Student: How does a binder grip an exposed strand, where backbone groups need hydrogen-bond partners and greasy side chains lie among charged ones? That is the problem posed by this TonB C-terminal domain-containing protein from Acidobacteriota.

The target sequence is: MRVTYTPKPSYTDSARQNQVQGKVTLRVTFLASGGIGNISTVKGLPNGLTEQAIAAARAIRFTPAMVNGQPRSVTRQVEFNFAIY

The starting nanobody is: QVQLVESGGGLVQPGGSLRLSCAASGIDFRSSDVGWYRQAPGKQRELVARSDTDGKLYYADSVKGRFTISRDNDKSTVYLQMNSLKPEDTAVYYCNIKELFSYNRFSITSWGQGTQVTVSS

Backbone model:
């Protein structure tokens, strides 16, 4: 499986005001069909940042994993890092 | 397509040595943090050694001075040289590769299937 587009999740106004930073870790299923399947949260952040990361994960574009010439669904951990500069 | 091919595990006597290899394909290896984890039966998976993209190396205290991680970016391969092996080193050893994207704002982790290391007389 190869990621071809990585979206940039948006900061929420409340997370910026509260100086919330860190990593949101998700478990994402990359479907054999080329779509995004189940998304579960491994570690979240408050103030809407988990929800922003989930929305970004749904917009990931990728080439499906291939096993013996057949596309296969795979599940990977992905991380979105939120930092205020 | 990302593929991780581990090799070099086996049975060895205490005091012996093994060299683990993990060859990666379908990733930008130079832009990845790479490392080795291990899991003994009934225990949680633990970090053994890591080689970050900035050249920093990290070792678990239990292996310092005995194990050496190295990487060959031209061959997309990470190695673990294990010397002075002890029965406590018996575990399944997993290659771990963390691909970094978007100036480290996004990453994806891939695991090898593991290679058994058994240290026994």
């Amino acid at each position: 499986m190869r990621v071809t587009y990585t979206p940039k999740p948006s900061y929420t106004d409340s997370a910026r005001q509260n100086q919330v930073q860190g990593k949101v870790t998700l478990r994402v299923t990359f479907l054999a069909s080329g779509g995004i399947g189940n998304i579960s949260t491994v570690k979240g952040l408050p103030n809407g940042l988990t929800e922003q990361a989930i929305a970004a994960a749904r917009a990931i574009r990728f080439t499906p994993a291939m096993v013996n010439g057949q596309p296969r669904s795979v599940t990977r951990q992905v991380e979105f890092n939120f930092a205020i500069y | 397509q990302v593929q991780l091919v581990e090799s070099g595990g086996g049975l060895v006597q205490p005091g012996g040595s093994l060299r683990l290899s993990c060859a990666a394909s379908g990733i930008d290896f130079r832009s990845s943090d790479v490392g080795w984890y291990r899991q003994a039966p009934g225990k949680q998976r633990e970090l053994v050694a890591r080689s970050d993209t900035d050249g920093k190396l990290y070792y678990a205290d239990s292996v310092k001075g005995r194990f050496t991680i190295s990487r060959d970016n031209d061959k997309s391969t990470v190695y673990l040289q294990m010397n002075s092996l002890k029965p406590e080193d018996t575990a399944v050893y997993y290659c771990n590769i963390k691909e970094l994207f978007s100036y480290n704002r996004f990453s994806i982790t891939s695991w090898g299937q593991g290679t058994q290391v058994t240290v026994s007389s």

Tutor: Every structure and binding effect here is computed, not measured. Numbering is sequential along each chain, without an antibody scheme.

The binder's CDR3 loop pairs with that strand: its R105, S107 and T109 make backbone hydrogen bonds to target N81, E79 and Q77, respectively. Between them, binder F106 rests against target T6, I60, V78 and F80, and binder I108 against target V3, R76 and V78. Each candidate mutates the parent, meaning the best binder so far, and is compared with it.

Student: What does N104L do?

Tutor: It is predicted to impair binding severely. Binder N104 only grazes target N81, yet with leucine the binder cannot be placed reliably. That faint contact doesn't explain so large an effect.

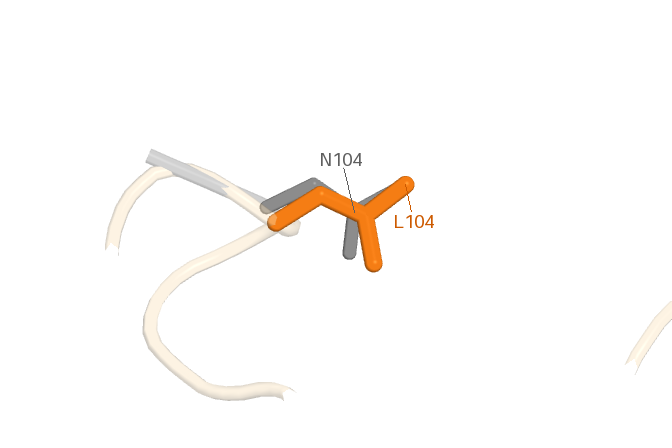
N104L has no target residue near enough to draw; close-ups show old side chains in gray, new ones in orange and target residues in blue. Dashes in these pictures mark polar contacts in a single prediction; the text follows the consensus of the predictions, so the two can differ.

Student: And T109V, in the paired stretch?

Tutor: Computed binding goes up, and this becomes the parent. Valine keeps the backbone bond to target Q77 and adds packing against target Q77 and E79. Replacing a hydroxyl with a methyl probably suits the carbon stems of those polar side chains. Binder S110 also gains a hydrogen bond to target R76, while binder I108 loses touch with target V78.

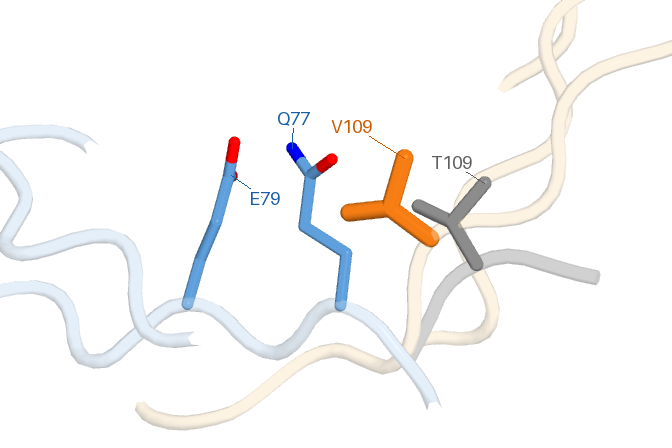
T109V beside target Q77 and E79.

Student: What about S107F, two residues back?

Tutor: Predicted binding is weaker, so serine stays. The backbone bond to target E79 persists, and binder N104 gains a hydrogen bond to target N81. The ring finds no packing, however, which may leave it exposed to water.

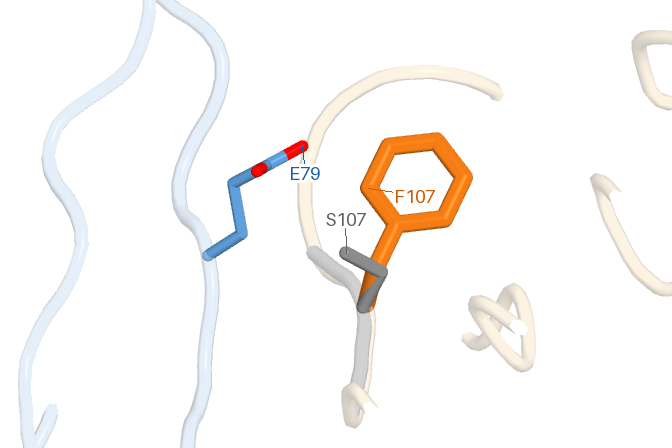
S107F beside target E79.

Student: How does I108Y fare?

Tutor: It brings a large predicted loss. Isoleucine lies against target V3 and R76, whereas tyrosine yields no dependable bound arrangement. The longer, polar-tipped side chain may simply not fit.

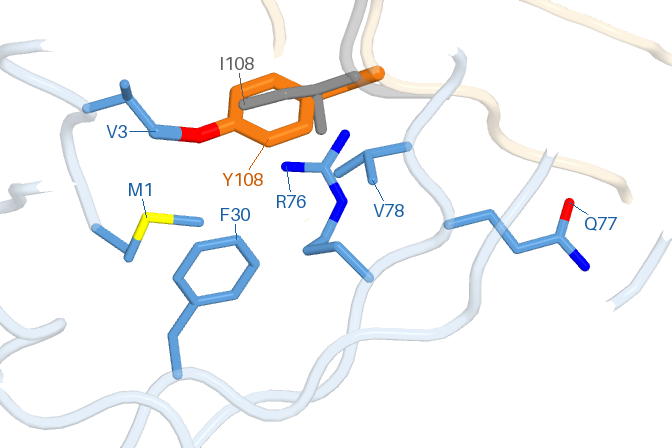
I108Y with target residues including V3, R76 and V78.

Student: And adding a hydroxyl with F106Y?

Tutor: That is predicted to impair binding. Tyrosine keeps target T6, I60 and F80, reaches target P7 and P9, and hydrogen-bonds to the P7 backbone. But it leaves target V78, and binder S102 loses its bond to target T6. The new hydrogen bond may not repay the cost of bringing a hydroxyl into a greasy patch.

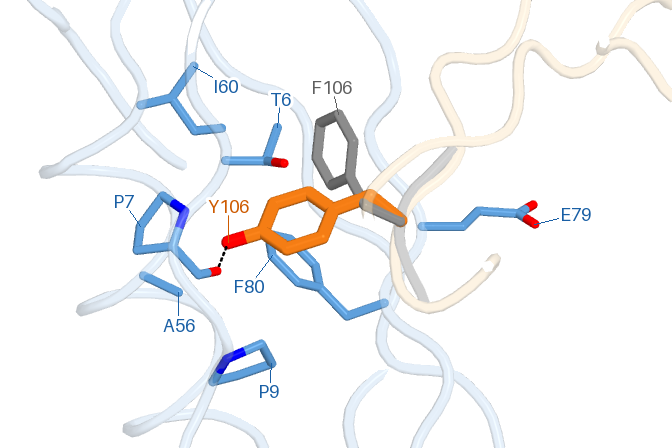
F106Y with target residues including T6, P7, P9, I60 and F80.

Student: What happens with F101N, earlier in the loop?

Tutor: Computed binding goes down. Phenylalanine leans on target T6, while asparagine merely brushes target V3 and T6, and the bond from binder S102 to T6 disappears. Binder E99 gains a salt bridge to target R76, apparently too little to compensate.

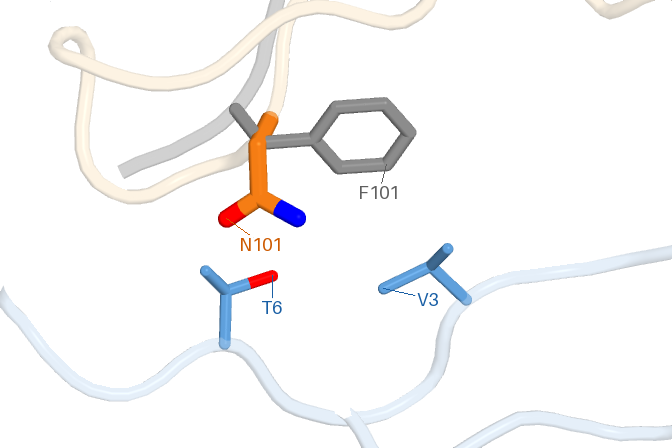
F101N near target V3 and T6.

Student: How about S107Y?

Tutor: It gives a predicted loss. Tyrosine keeps serine's backbone bond and also lies against target E79. Since both aromatic replacements fall short, bulk seems unwelcome here even when it adds contact.

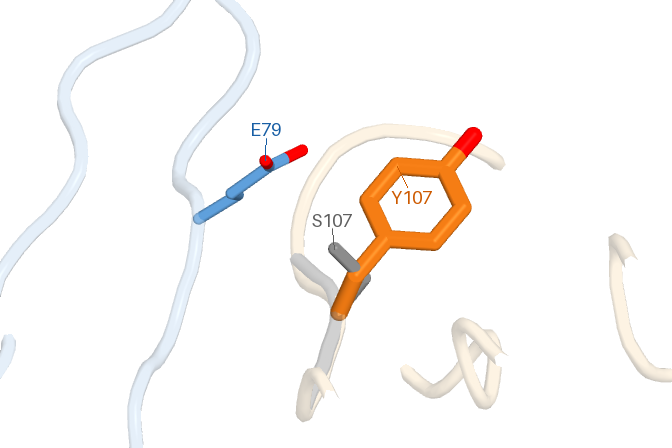
S107Y beside target E79.

Student: What does K98H do at the base of the loop?

Tutor: Predicted binding is about unchanged, so the parent keeps lysine. Lysine forms a salt bridge with target E79 but sits near the positive target K23. Histidine replaces both interactions with a hydrogen bond to E79, so lost attraction and relieved repulsion may cancel.

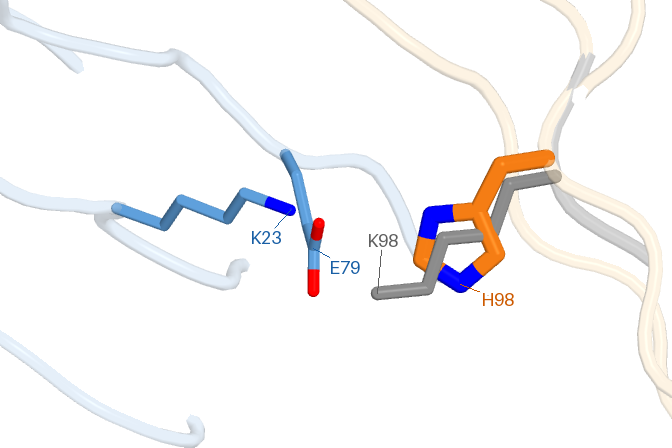
K98H with target K23 and E79.

Student: And F106M?

Tutor: This is a predicted gain, carried forward alongside T109V. Methionine touches the same target residues, T6, I60, V78 and F80, although binder S102 loses its bond to target T6 and binder I108 leaves target V3. The contacts alone don't explain the gain; perhaps a flexible chain fits the patch better than a rigid ring.

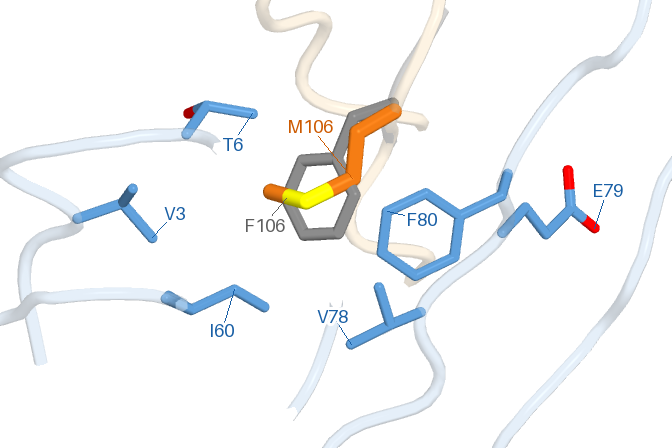
F106M with target residues including T6, I60, V78 and F80.

Student: What follows from V109D?

Tutor: Computed binding drops sharply. Valine's backbone bond and packing vanish, aspartate finds no stable partner, and the binder shifts, pulling its V2 and S110 away from target R76. A carboxylate is costly to strip of water and would plausibly be repelled by target E79.

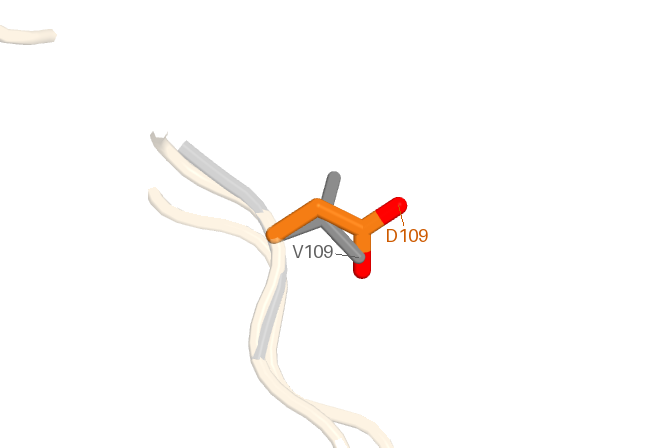
V109D, with the old binder overlaid on the new pose and no target residue near enough to draw.

Student: And S102D?

Tutor: It makes little difference to predicted binding and isn't kept. Aspartate retains serine's contact with target T6 and adds one with target K8, while binder R105 loses its own K8 contact. That looks like an even trade.

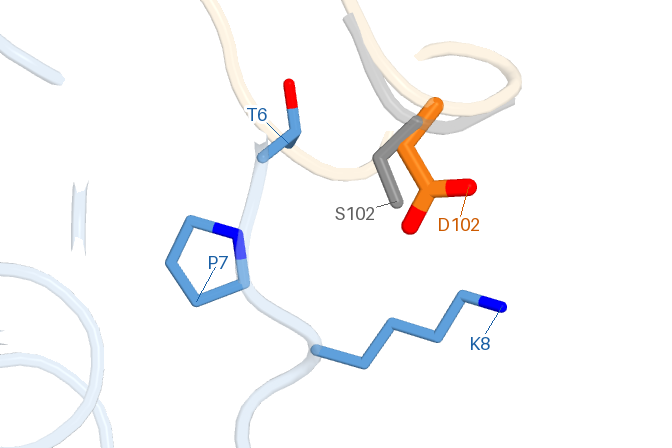
S102D near target T6, P7 and K8.

Student: What about S110K, just past the paired stretch?

Tutor: Predicted binding is much weaker. Serine hydrogen-bonds to target R76; lysine instead lays a positive charge against that arginine, and binder V2 loses contact with it. Repulsion probably outweighs the new hydrogen bonds from binder S102 and S107 to target T6 and E79.

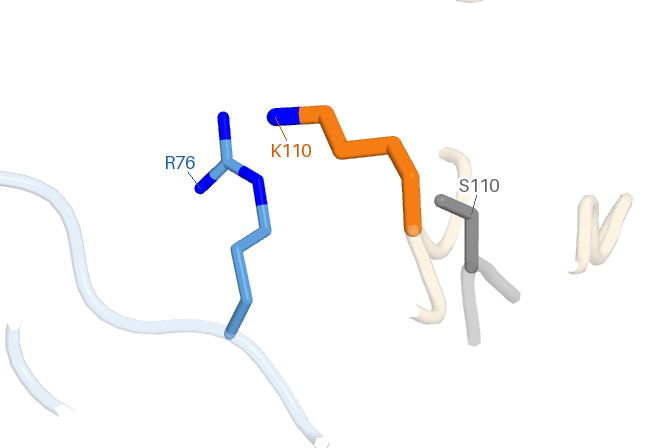
S110K beside target R76.

Student: How do S102G and S107A fare together?

Tutor: The pair is predicted to improve binding, and both enter the parent. Glycine nearly gives up serine's contact with target T6, while alanine preserves the backbone bond to target E79. Binder R105 now lies against target T6 and bonds to its backbone, and binder K98 gains packing against E79. Smaller side chains may let their neighbours settle closer, but neither mutation can be credited alone.

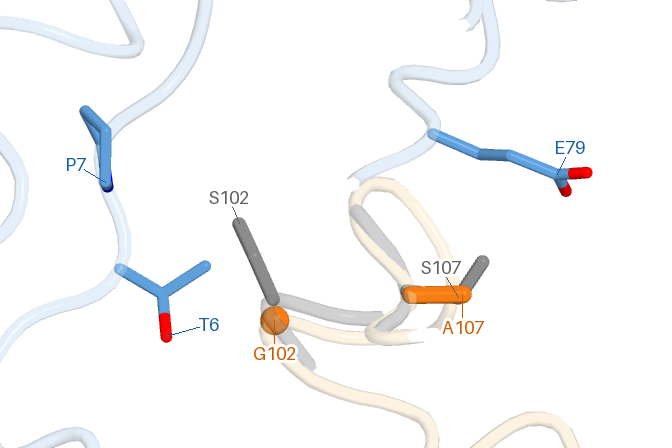
S102G and S107A with target T6, P7 and E79.

Student: What does R105I do?

Tutor: Computed binding holds about level, and arginine stays. Isoleucine gives up arginine's packing and hydrogen bonds at target T6 and P7, keeping the contact with target K8 and the backbone bond to target N81. Arginine's extra contacts seem to add little overall.

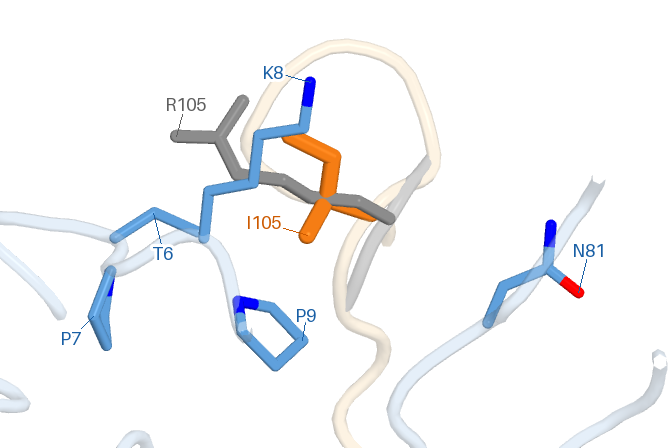
R105I with target T6, P7, K8, P9 and N81.

Student: And R105K, which retains the charge?

Tutor: There is essentially no predicted change, so the parent stands. Lysine keeps only the backbone bond to target N81. All three residues share that bond, suggesting that the main chain matters more here than the side chain.

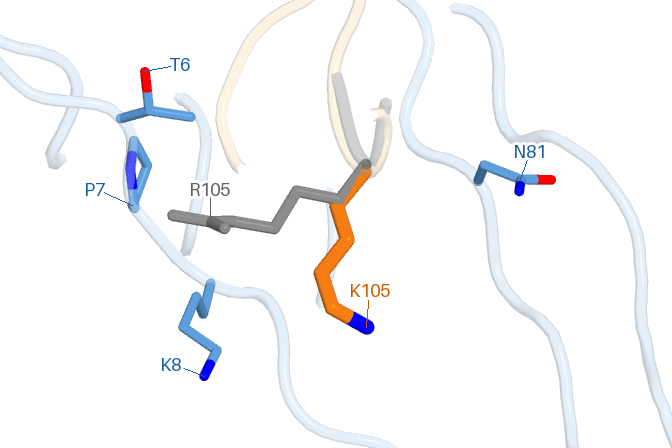
R105K with target T6, P7, K8 and N81.

Student: What if M106F restores the ring in this parent?

Tutor: Predicted binding is weaker, so methionine remains. Both residues touch target V3, T6, I60, V78 and F80. With the ring, binder I108 regains target V3, but binder R105 loses its bonds to target T6 and P7 and its T6 packing. Those arginine contacts appear dispensable, so the fit at binder position 106 is the likelier cause.

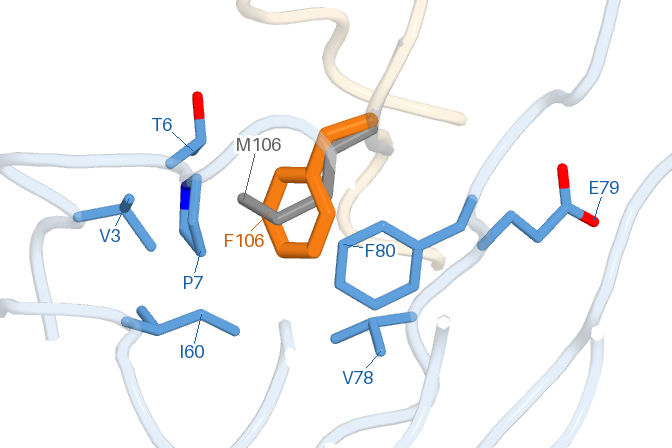
M106F with target residues including V3, T6, I60, V78 and F80.

Student: How does N104G turn out?

Tutor: Computed binding hardly moves, and asparagine is retained. Glycine, like asparagine, only skims target N81. The amide thus seems unnecessary, and leucine's trouble may lie in its greasy bulk or its effect on loop shape.

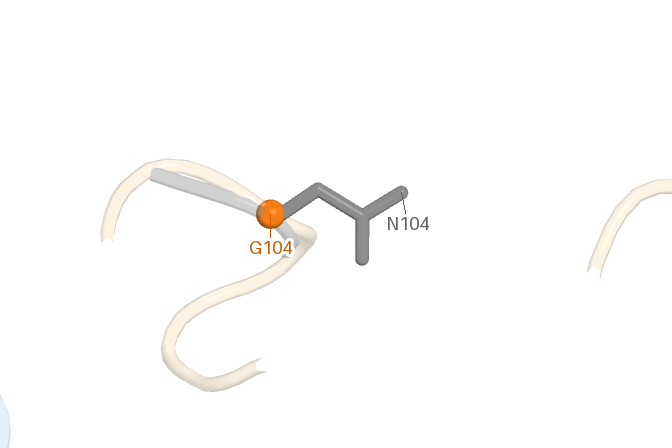
N104G, with no target residue near enough to draw.

Student: Which design comes out best overall?

Tutor: The one carrying S102G, F106M, S107A and T109V. Its predicted binding is far stronger than the starting nanobody's, and its interface is modelled with confidence.

Its sequence is: QVQLVESGGGLVQPGGSLRLSCAASGIDFRSSDVGWYRQAPGKQRELVARSDTDGKLYYADSVKGRFTISRDNDKSTVYLQMNSLKPEDTAVYYCNIKELFGYNRMAIVSWGQGTQVTVSS

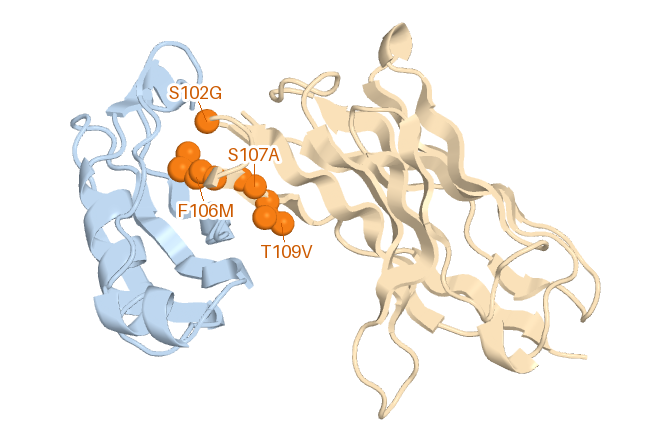
The final complex, with the target pale blue, the binder pale orange and side chains that differ from the start as orange spheres.

Student: So what does this target want from a binder?

Tutor: The predictions favor a CDR3 whose positions 105, 107 and 109 pair through their backbones with target N81, E79 and Q77. Binder position 105 accepts arginine, lysine or isoleucine, 109 suits a compact nonpolar valine, and 107 does best small, with alanine there favored together with glycine at 102.

Around that pairing, they favor flexible, nonpolar methionine at binder 106 against target I60, V78 and F80, phenylalanine at binder 101 over target V3 and T6, and isoleucine at binder 108 against target R76. Binder S110 supplies a neutral hydrogen-bond partner for that arginine, and either lysine or histidine at binder 98 serves target E79.

On the binder, they argue against aromatic rings at 106 and 107, tyrosine at 108, leucine at 104 and asparagine at 101. They also weigh heavily against matching a neighbouring charge: negative at 109 near target E79, or positive at 110 beside target R76.